The starting design is a 75-residue helical minibinder directed at a helix-turn-helix type 11 domain-containing protein from Eubacteriales. Every structure and binding outcome described here is a computed prediction, not a measurement.

Target sequence, possibly one domain of the protein: MGPSEQRQAIWGYLCGARFGTTKQLANRFGVCERTIRSALVILSCTYPIETSFGLYGGIRVSDWYHPAQTQLSAAQISPLLRVRMDLDGEDLKVMNSILIQFAFPGSY

Starting binder sequence: SAEEEFHRLLREAKRYLKNGDYPRTAEVIQKIFKLFYESRDKLSSESWNDFVSFAQKARDVADEYYDESERRDLQ

The two are predicted to dock like this:
Amino acid sequence: MGPSEQRQAIWGYLCGARFGTTKQLANRFGVCERTIRSALVILSCTYPIETSFGLYGGIRVSDWYHPAQTQLSAAQISPLLRVRMDLDGEDLKVMNSILIQFAFPGSY
Amino acid sequence: SAEEEFHRLLREAKRYLKNGDYPRTAEVIQKIFKLFYESRDKLSSESWNDFVSFAQKARDVADEYYDESERRDLQ
Repeated sequence: MGPSEQRQAIWGYLCGARFGTTKQLANRFGVCERTIRSALVILSCTYPIETSFGLYGGIRVSDWYHPAQTQLSAAQISPLLRVRMDLDGEDLKVMNSILIQFAFPGSY
Repeated sequence: SAEEEFHRLLREAKRYLKNGDYPRTAEVIQKIFKLFYESRDKLSSESWNDFVSFAQKARDVADEYYDESERRDLQ
């Protein structure tokens, strides 16, 4: 398994578990904690993750971010962006929340 | 304003990335994620696109650095 595939496997686990320590992740994936810390730096550039004690302690996927089973395609996102242009107030806030959750950077 | 805060954070993240401080780059990126979540109605599509472009660049740069370090340590 290459480093990029390993990082995606770690992300897949975190999406379901929502939390892990570097030690727990290292044990689960059969690698040293330094390898986990490196992966978490890269994942933190891509996904909303909160860390306890920086990137060396516990790692939690942000409570507002739930990407696990649903990703919108470009075809599904396009009409939402068109509708968004006519929204204001609370409706705009909700639409932006939907777009952040399902069309966030790095989701493809 | 949220736009002013976004641009301040983006400049800070760009500085850390240029200096090779990937953990601090990621920390500032997390602040930007939170800003978009908390203030999404006050941030433009242009700011969103700028953030996406930067985050992808930061990921690519960090990927290359850590992939090289990982291979060396495994030898």

The binder meets the target with its second and third helices and the loop between them. From helix 2, Q30 hydrogen-bonds to the target backbone at S44, Y47 and I49, while F33 lies among target residues T46, Y47, P48, W64 and F104. The loop faces the target's K93 and N96. Helix 3 runs from the target's I100, F104 and P105, past V41 and I42, to salt bridges with R7 and R34. Each trial makes one swap in the binder and is compared with the parent, the best design so far.

## Trial 1: D67A

D67A, in helix 3, leaves the modelled interface essentially unchanged. The aspartate touches the target's P3 and forms a salt bridge with R7, whereas alanine has no steady partner. That charge pair appears dispensable, but removing it brings no advantage, so the parent stays.

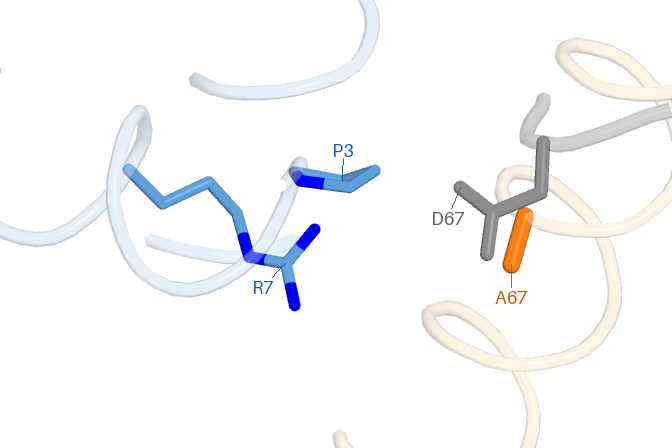
D67A beside target residues P3 and R7, with the old side chain in gray, the new one in orange and the target residues in blue. Each close-up shows one of several predicted models, with close polar atoms joined by dashes; the discussion ignores those that don't recur across predictions.

## Trial 2: E70L

With E70L, a turn further along, the modelled interface neither improves nor deteriorates. Glutamate hydrogen-bonds to the target's T35; leucine gives up that bond and rests against P3, Q6 and T35. The added packing may offset the lost polar contact. E70 is retained.

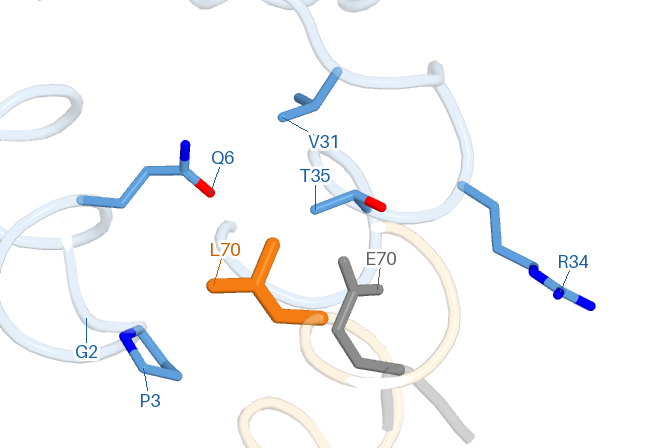
E70L with nearby target residues, including P3, Q6 and T35.

## Trial 3: R40P

The loop swap R40P improves the modelled interface. Arginine lies along the target's K93, N96 and S97, and proline keeps only the backbone hydrogen bond to N96. Elsewhere, binder residues F33 and Q56 reach the target's P105 and A58 meets its C45, although some contacts, including the D67 salt bridge, lapse. Proline restricts backbone motion and may hold the loop in a shape that seats both helices better. This variant becomes the parent.

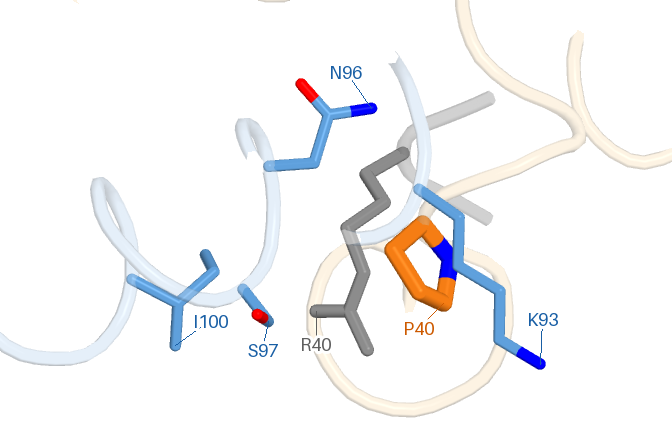
R40P next to target residues K93, N96, S97 and I100.

## Trial 4: Y66F

The modelled interface deteriorates with Y66F in helix 3, and tyrosine stays. Both rings cover the target's S38, V41 and I42, so local contacts do not explain the value of the hydroxyl. Further away, the binder's F51 and V52 engage the target's F104, while the contacts gained with R40P disappear.

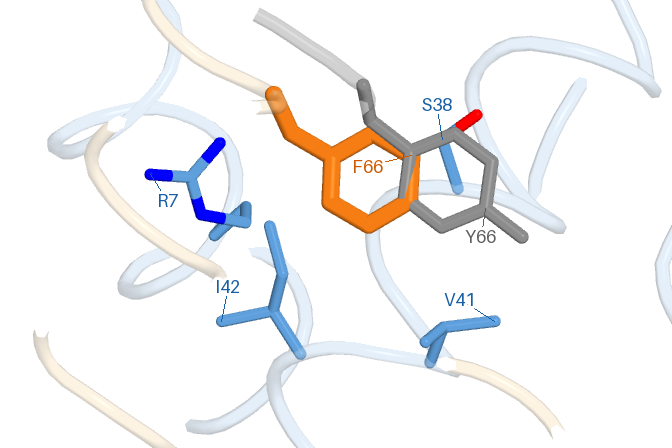
Y66F among target residues R7, S38, V41 and I42.

## Trial 5: A62I

A62I, also in helix 3, makes the modelled interface deteriorate sharply. Alanine just grazes the target's I42, while isoleucine presses on V41, and binder residues Q56 and A58 lose their respective partners, P105 and C45. A bulky, branched side chain probably props the helix away from the target. The parent keeps alanine.

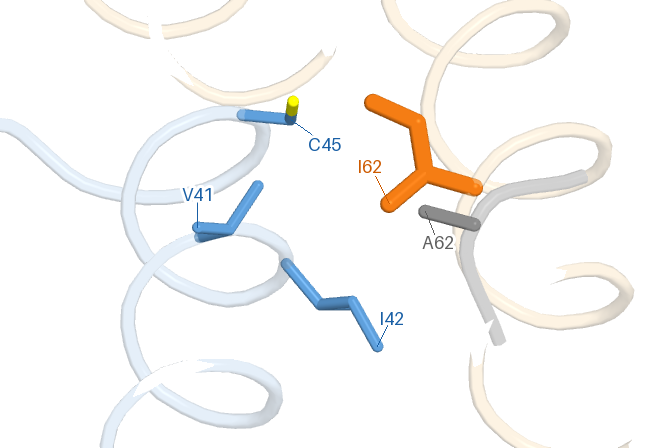
A62I facing target residues V41, I42 and C45.

## Trial 6: S45A

At the start of helix 3, S45A makes no appreciable difference to the modelled interface. Serine's side-chain hydrogen bond to the target's R84 goes, but the backbone bond survives and alanine touches R84 and M85. Either small residue seems adequate, and serine remains.

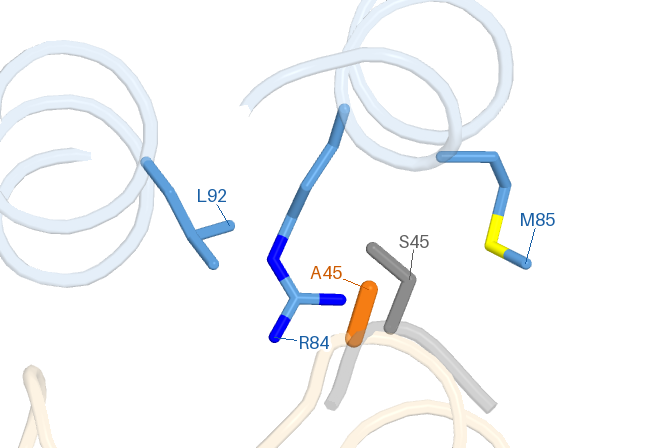
S45A with target residues R84, M85 and L92.

## Trial 7: F51L

With F51L in helix 3, the modelled interface improves greatly. Phenylalanine only brushes the target's P105 in the parent, and leucine makes no lasting contact, so the benefit looks indirect. Binder residues A26 and F33 now reach the target's C45, and S45 bonds to the backbone of its R84. A smaller hydrophobic side chain may let the helices settle more closely. L51 joins P40 in the parent.

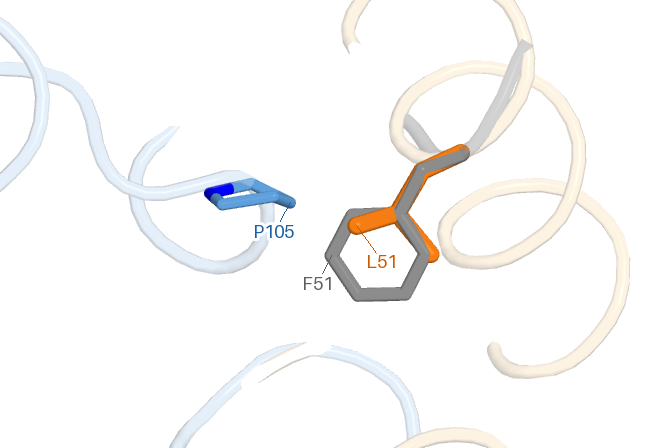
F51L near target residue P105.

## Trial 8: F33L

The same substitution in helix 2, F33L, causes a large deterioration of the modelled interface. The ring spans the target's C45 through P48 as well as W64 and F104; leucine reaches only W64. The binder's S45 also loses its hold on R84 and M85. This largely nonpolar patch appears to need a broad aromatic surface, and F33 stays.

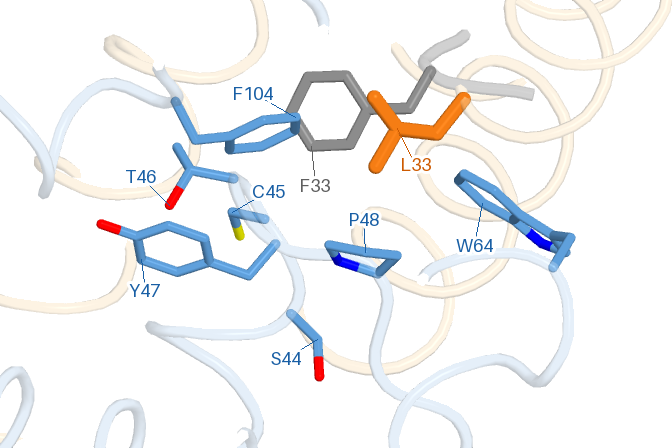
F33L among target residues including C45, Y47, P48, W64 and F104.

## Trial 9: A26G

When A26G is made in helix 2, the modelled interface deteriorates. Alanine sits against the target's S44 and C45, while glycine scarcely reaches S44, and the binder's F33 also slips off C45. The missing methyl group and glycine's weaker helix preference could both contribute. The swap is not kept.

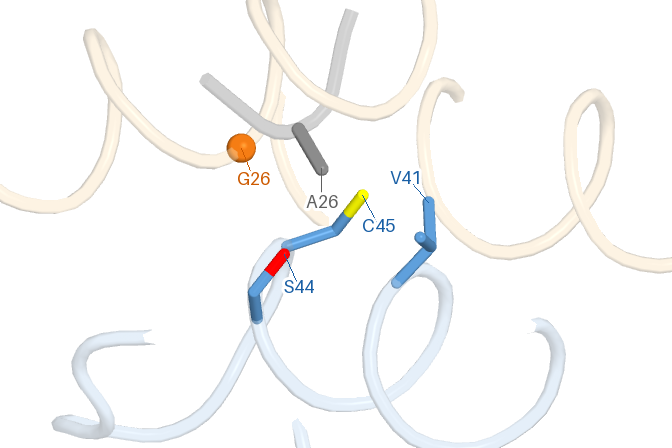
A26G opposite target residues V41, S44 and C45.

## Trial 10: W48N

W48N, early in helix 3, leads the modelled interface to deteriorate and is set aside. Tryptophan leans on the target's R84, whereas the shorter, polar asparagine finds no stable partner. The binder's S45 also loses its bond to the R84 backbone and its contact with M85, suggesting that the large ring steadies this end of the helix.

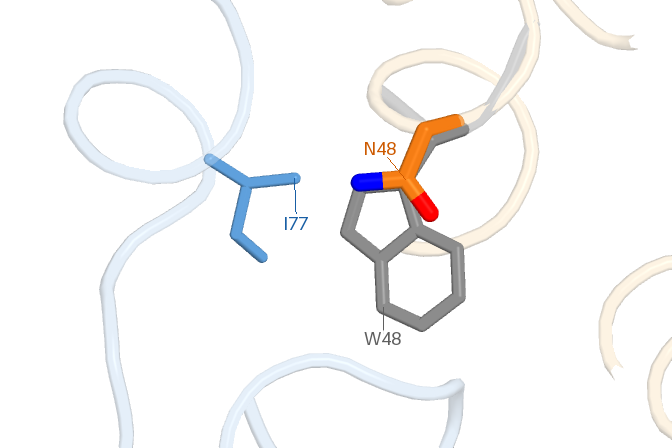
W48N with target residue I77, the old binder superimposed on the new pose.

## Trial 11: V52M

The modelled interface deteriorates markedly with V52M in helix 3. Methionine touches the same target residues as valine, P105 and Y108, but the surroundings shift: the binder's R59 gains Q8 and I42, while its A26 leaves C45 and its S45 leaves R84. Accommodating a longer side chain against this target loop may displace the binder. The parent is unchanged.

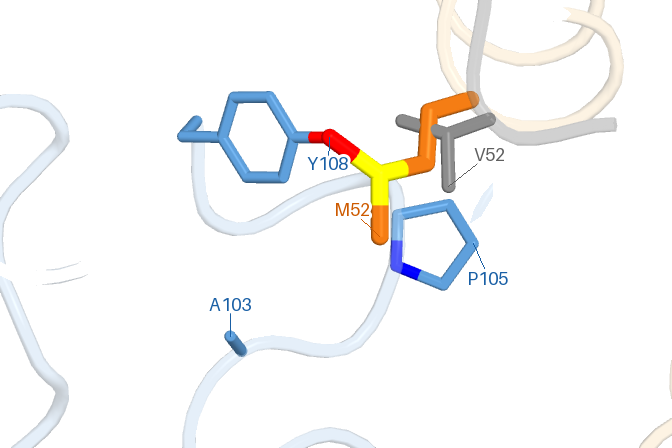
V52M beside target residues A103, P105 and Y108.

## Trial 12: S45W

S45W brings a deterioration of the modelled interface and is not adopted. Serine nestles against the target's R84 and M85, bonding to the R84 backbone. Tryptophan holds no steady contact, and the binder's W48 also parts from R84. Since alanine is tolerated here, excess bulk is a likelier cause than the missing hydroxyl.

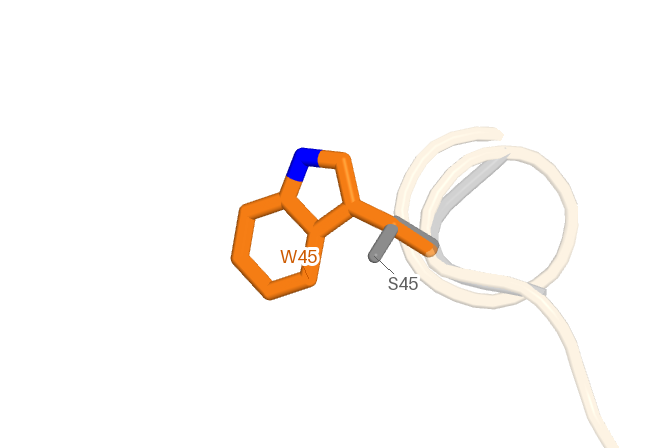
S45W with the old binder superimposed on the new pose and no target residue near enough to draw.

## Trial 13: R59K

Midway along helix 3, R59K makes the modelled interface deteriorate. Lysine preserves the positive charge and the contact with the target's T46, but not arginine's hydrogen bond to the Y108 backbone. Contacts from the binder's A26 and S45 lapse as well. Arginine's reach and hydrogen bonding seem to matter beyond its charge, and it stays.

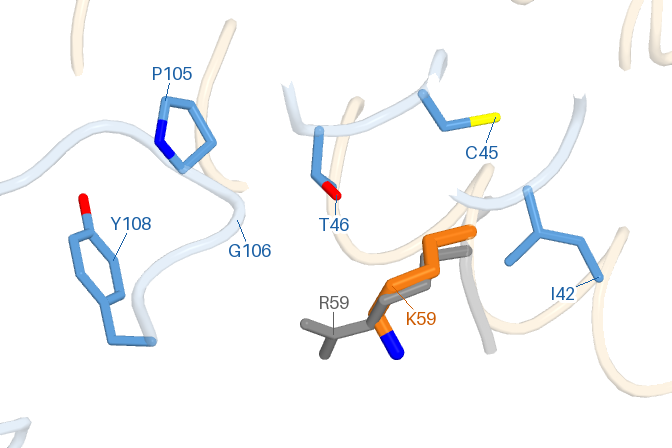
R59K with target residues including I42, T46 and Y108.

## Trial 14: A58E

At the neighboring position, A58E produces a steep deterioration of the modelled interface. Both side chains touch the target's C45, but glutamate brings bulk and a charge that is probably costly to shield from water. Despite some new contacts, binder residues P40 and S45 lose their hydrogen bonds to the target's N96 and R84. Alanine is retained.

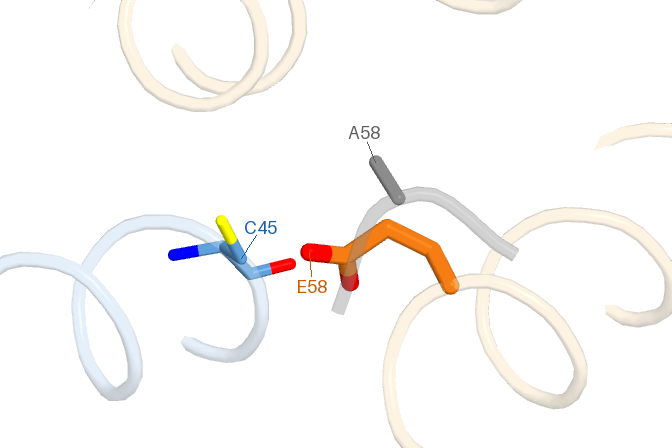
A58E against target residue C45.

## Trial 15: Q30L

With Q30L in helix 2, the modelled interface deteriorates severely. Glutamine's amide bonds to the target backbone at S44, Y47 and I49. Leucine touches P48 and E50, but its side chain cannot hydrogen-bond, which probably leaves those backbone groups covered and unsatisfied. Q30 remains in the parent.

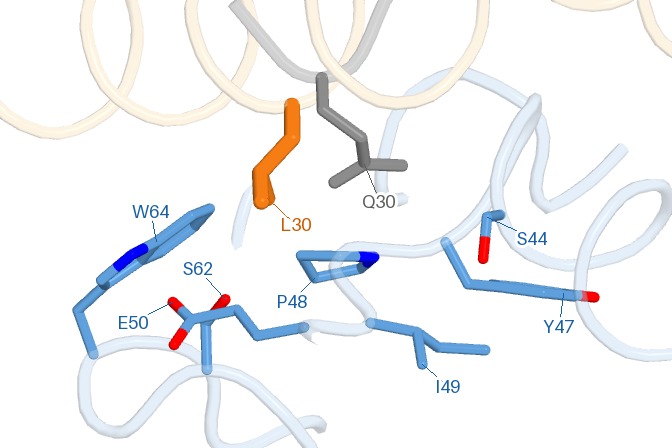
Q30L among target residues including S44, Y47, P48, I49 and E50.

## Trial 16: Q56I

A deterioration of the modelled interface follows Q56I in helix 3. Glutamine's hydrogen bond to the backbone of the target's P105 gives way to nonpolar contact with Y108. The new packing apparently does not repay the loss, and isoleucine is also less suited to a helix. The swap is dropped.

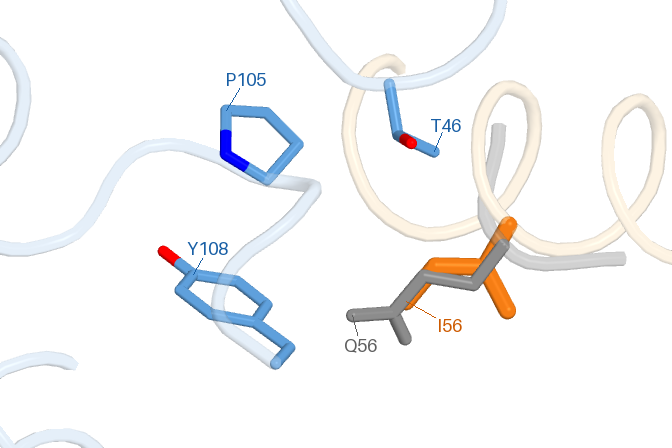
Q56I near target residues T46, P105 and Y108.

## Trial 17: V52A

V52A improves the modelled interface and is carried forward. Alanine still meets the target's P105 and Y108, and the binder's F36 now reaches F104 and P105. The binder's P40 moves its backbone hydrogen bond from N96 to R84, while A26 loses C45 and S45 loses its bond to the R84 backbone. Together with V52M, this suggests that a smaller side chain lets the target loop approach more closely.

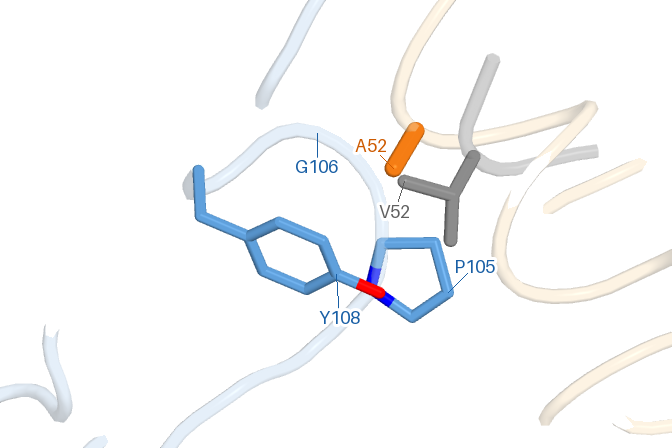
V52A beside target residues P105, G106 and Y108.

## Trial 18: R59L

Under R59L, the modelled interface deteriorates. In the current parent, arginine lies against the target's I42 and T46 and hydrogen-bonds to Q8 and T46. Leucine keeps the packing without the bonds. As with lysine, the loss of arginine's polar contacts is the likely cost, and R59 stays.

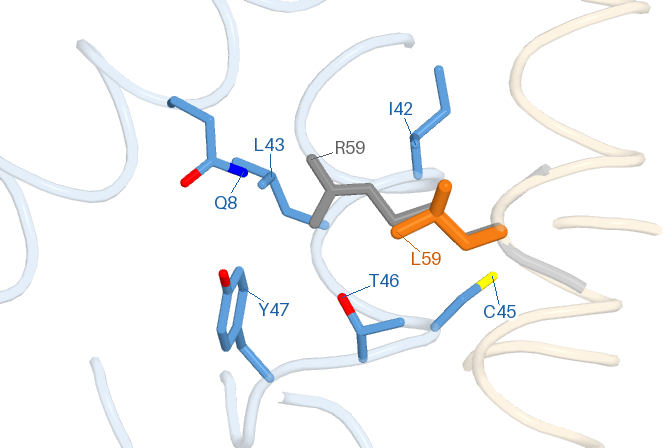
R59L with target residues including Q8, I42 and T46.

## The resulting design and the target's preferences

The best design of the series carries R40P, F51L and V52A. Its modelled interface improves greatly on that of the starting design and is predicted with confidence.

Final binder sequence: SAEEEFHRLLREAKRYLKNGDYPRTAEVIQKIFKLFYESPDKLSSESWNDLASFAQKARDVADEYYDESERRDLQ

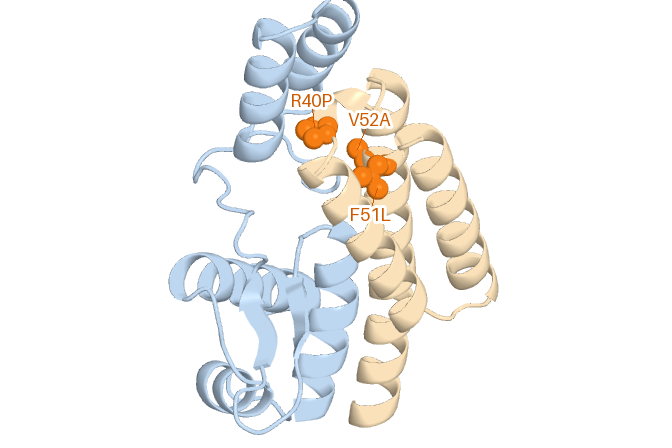
The final complex, with the target in pale blue, the binder in pale orange and the side chains changed by R40P, F51L and V52A as orange spheres.

The predictions favor a binder anchored through helix 2, with glutamine at 30 to bond to the target backbone and phenylalanine at 33 to cover the patch around the target's P48, W64 and F104. Along helix 3, they prefer tryptophan at 48, tyrosine at 66, and the hydrogen-bonding side chains of Q56 and R59. Aliphatic replacements at 30, 56 and 59 all fare worse, as does lysine at 59. The acidic residues at 67 and 70 can each be replaced with little effect.

Around these anchors, the predictions favor proline at binder position 40 and compact side chains: leucine over phenylalanine at 51, serine or alanine at 45, and alanine at 26, 52, 58 and 62. The changes to avoid are added bulk at 45, 52 or 62, glutamate at 58 against the target's C45, and trimming position 26 to glycine.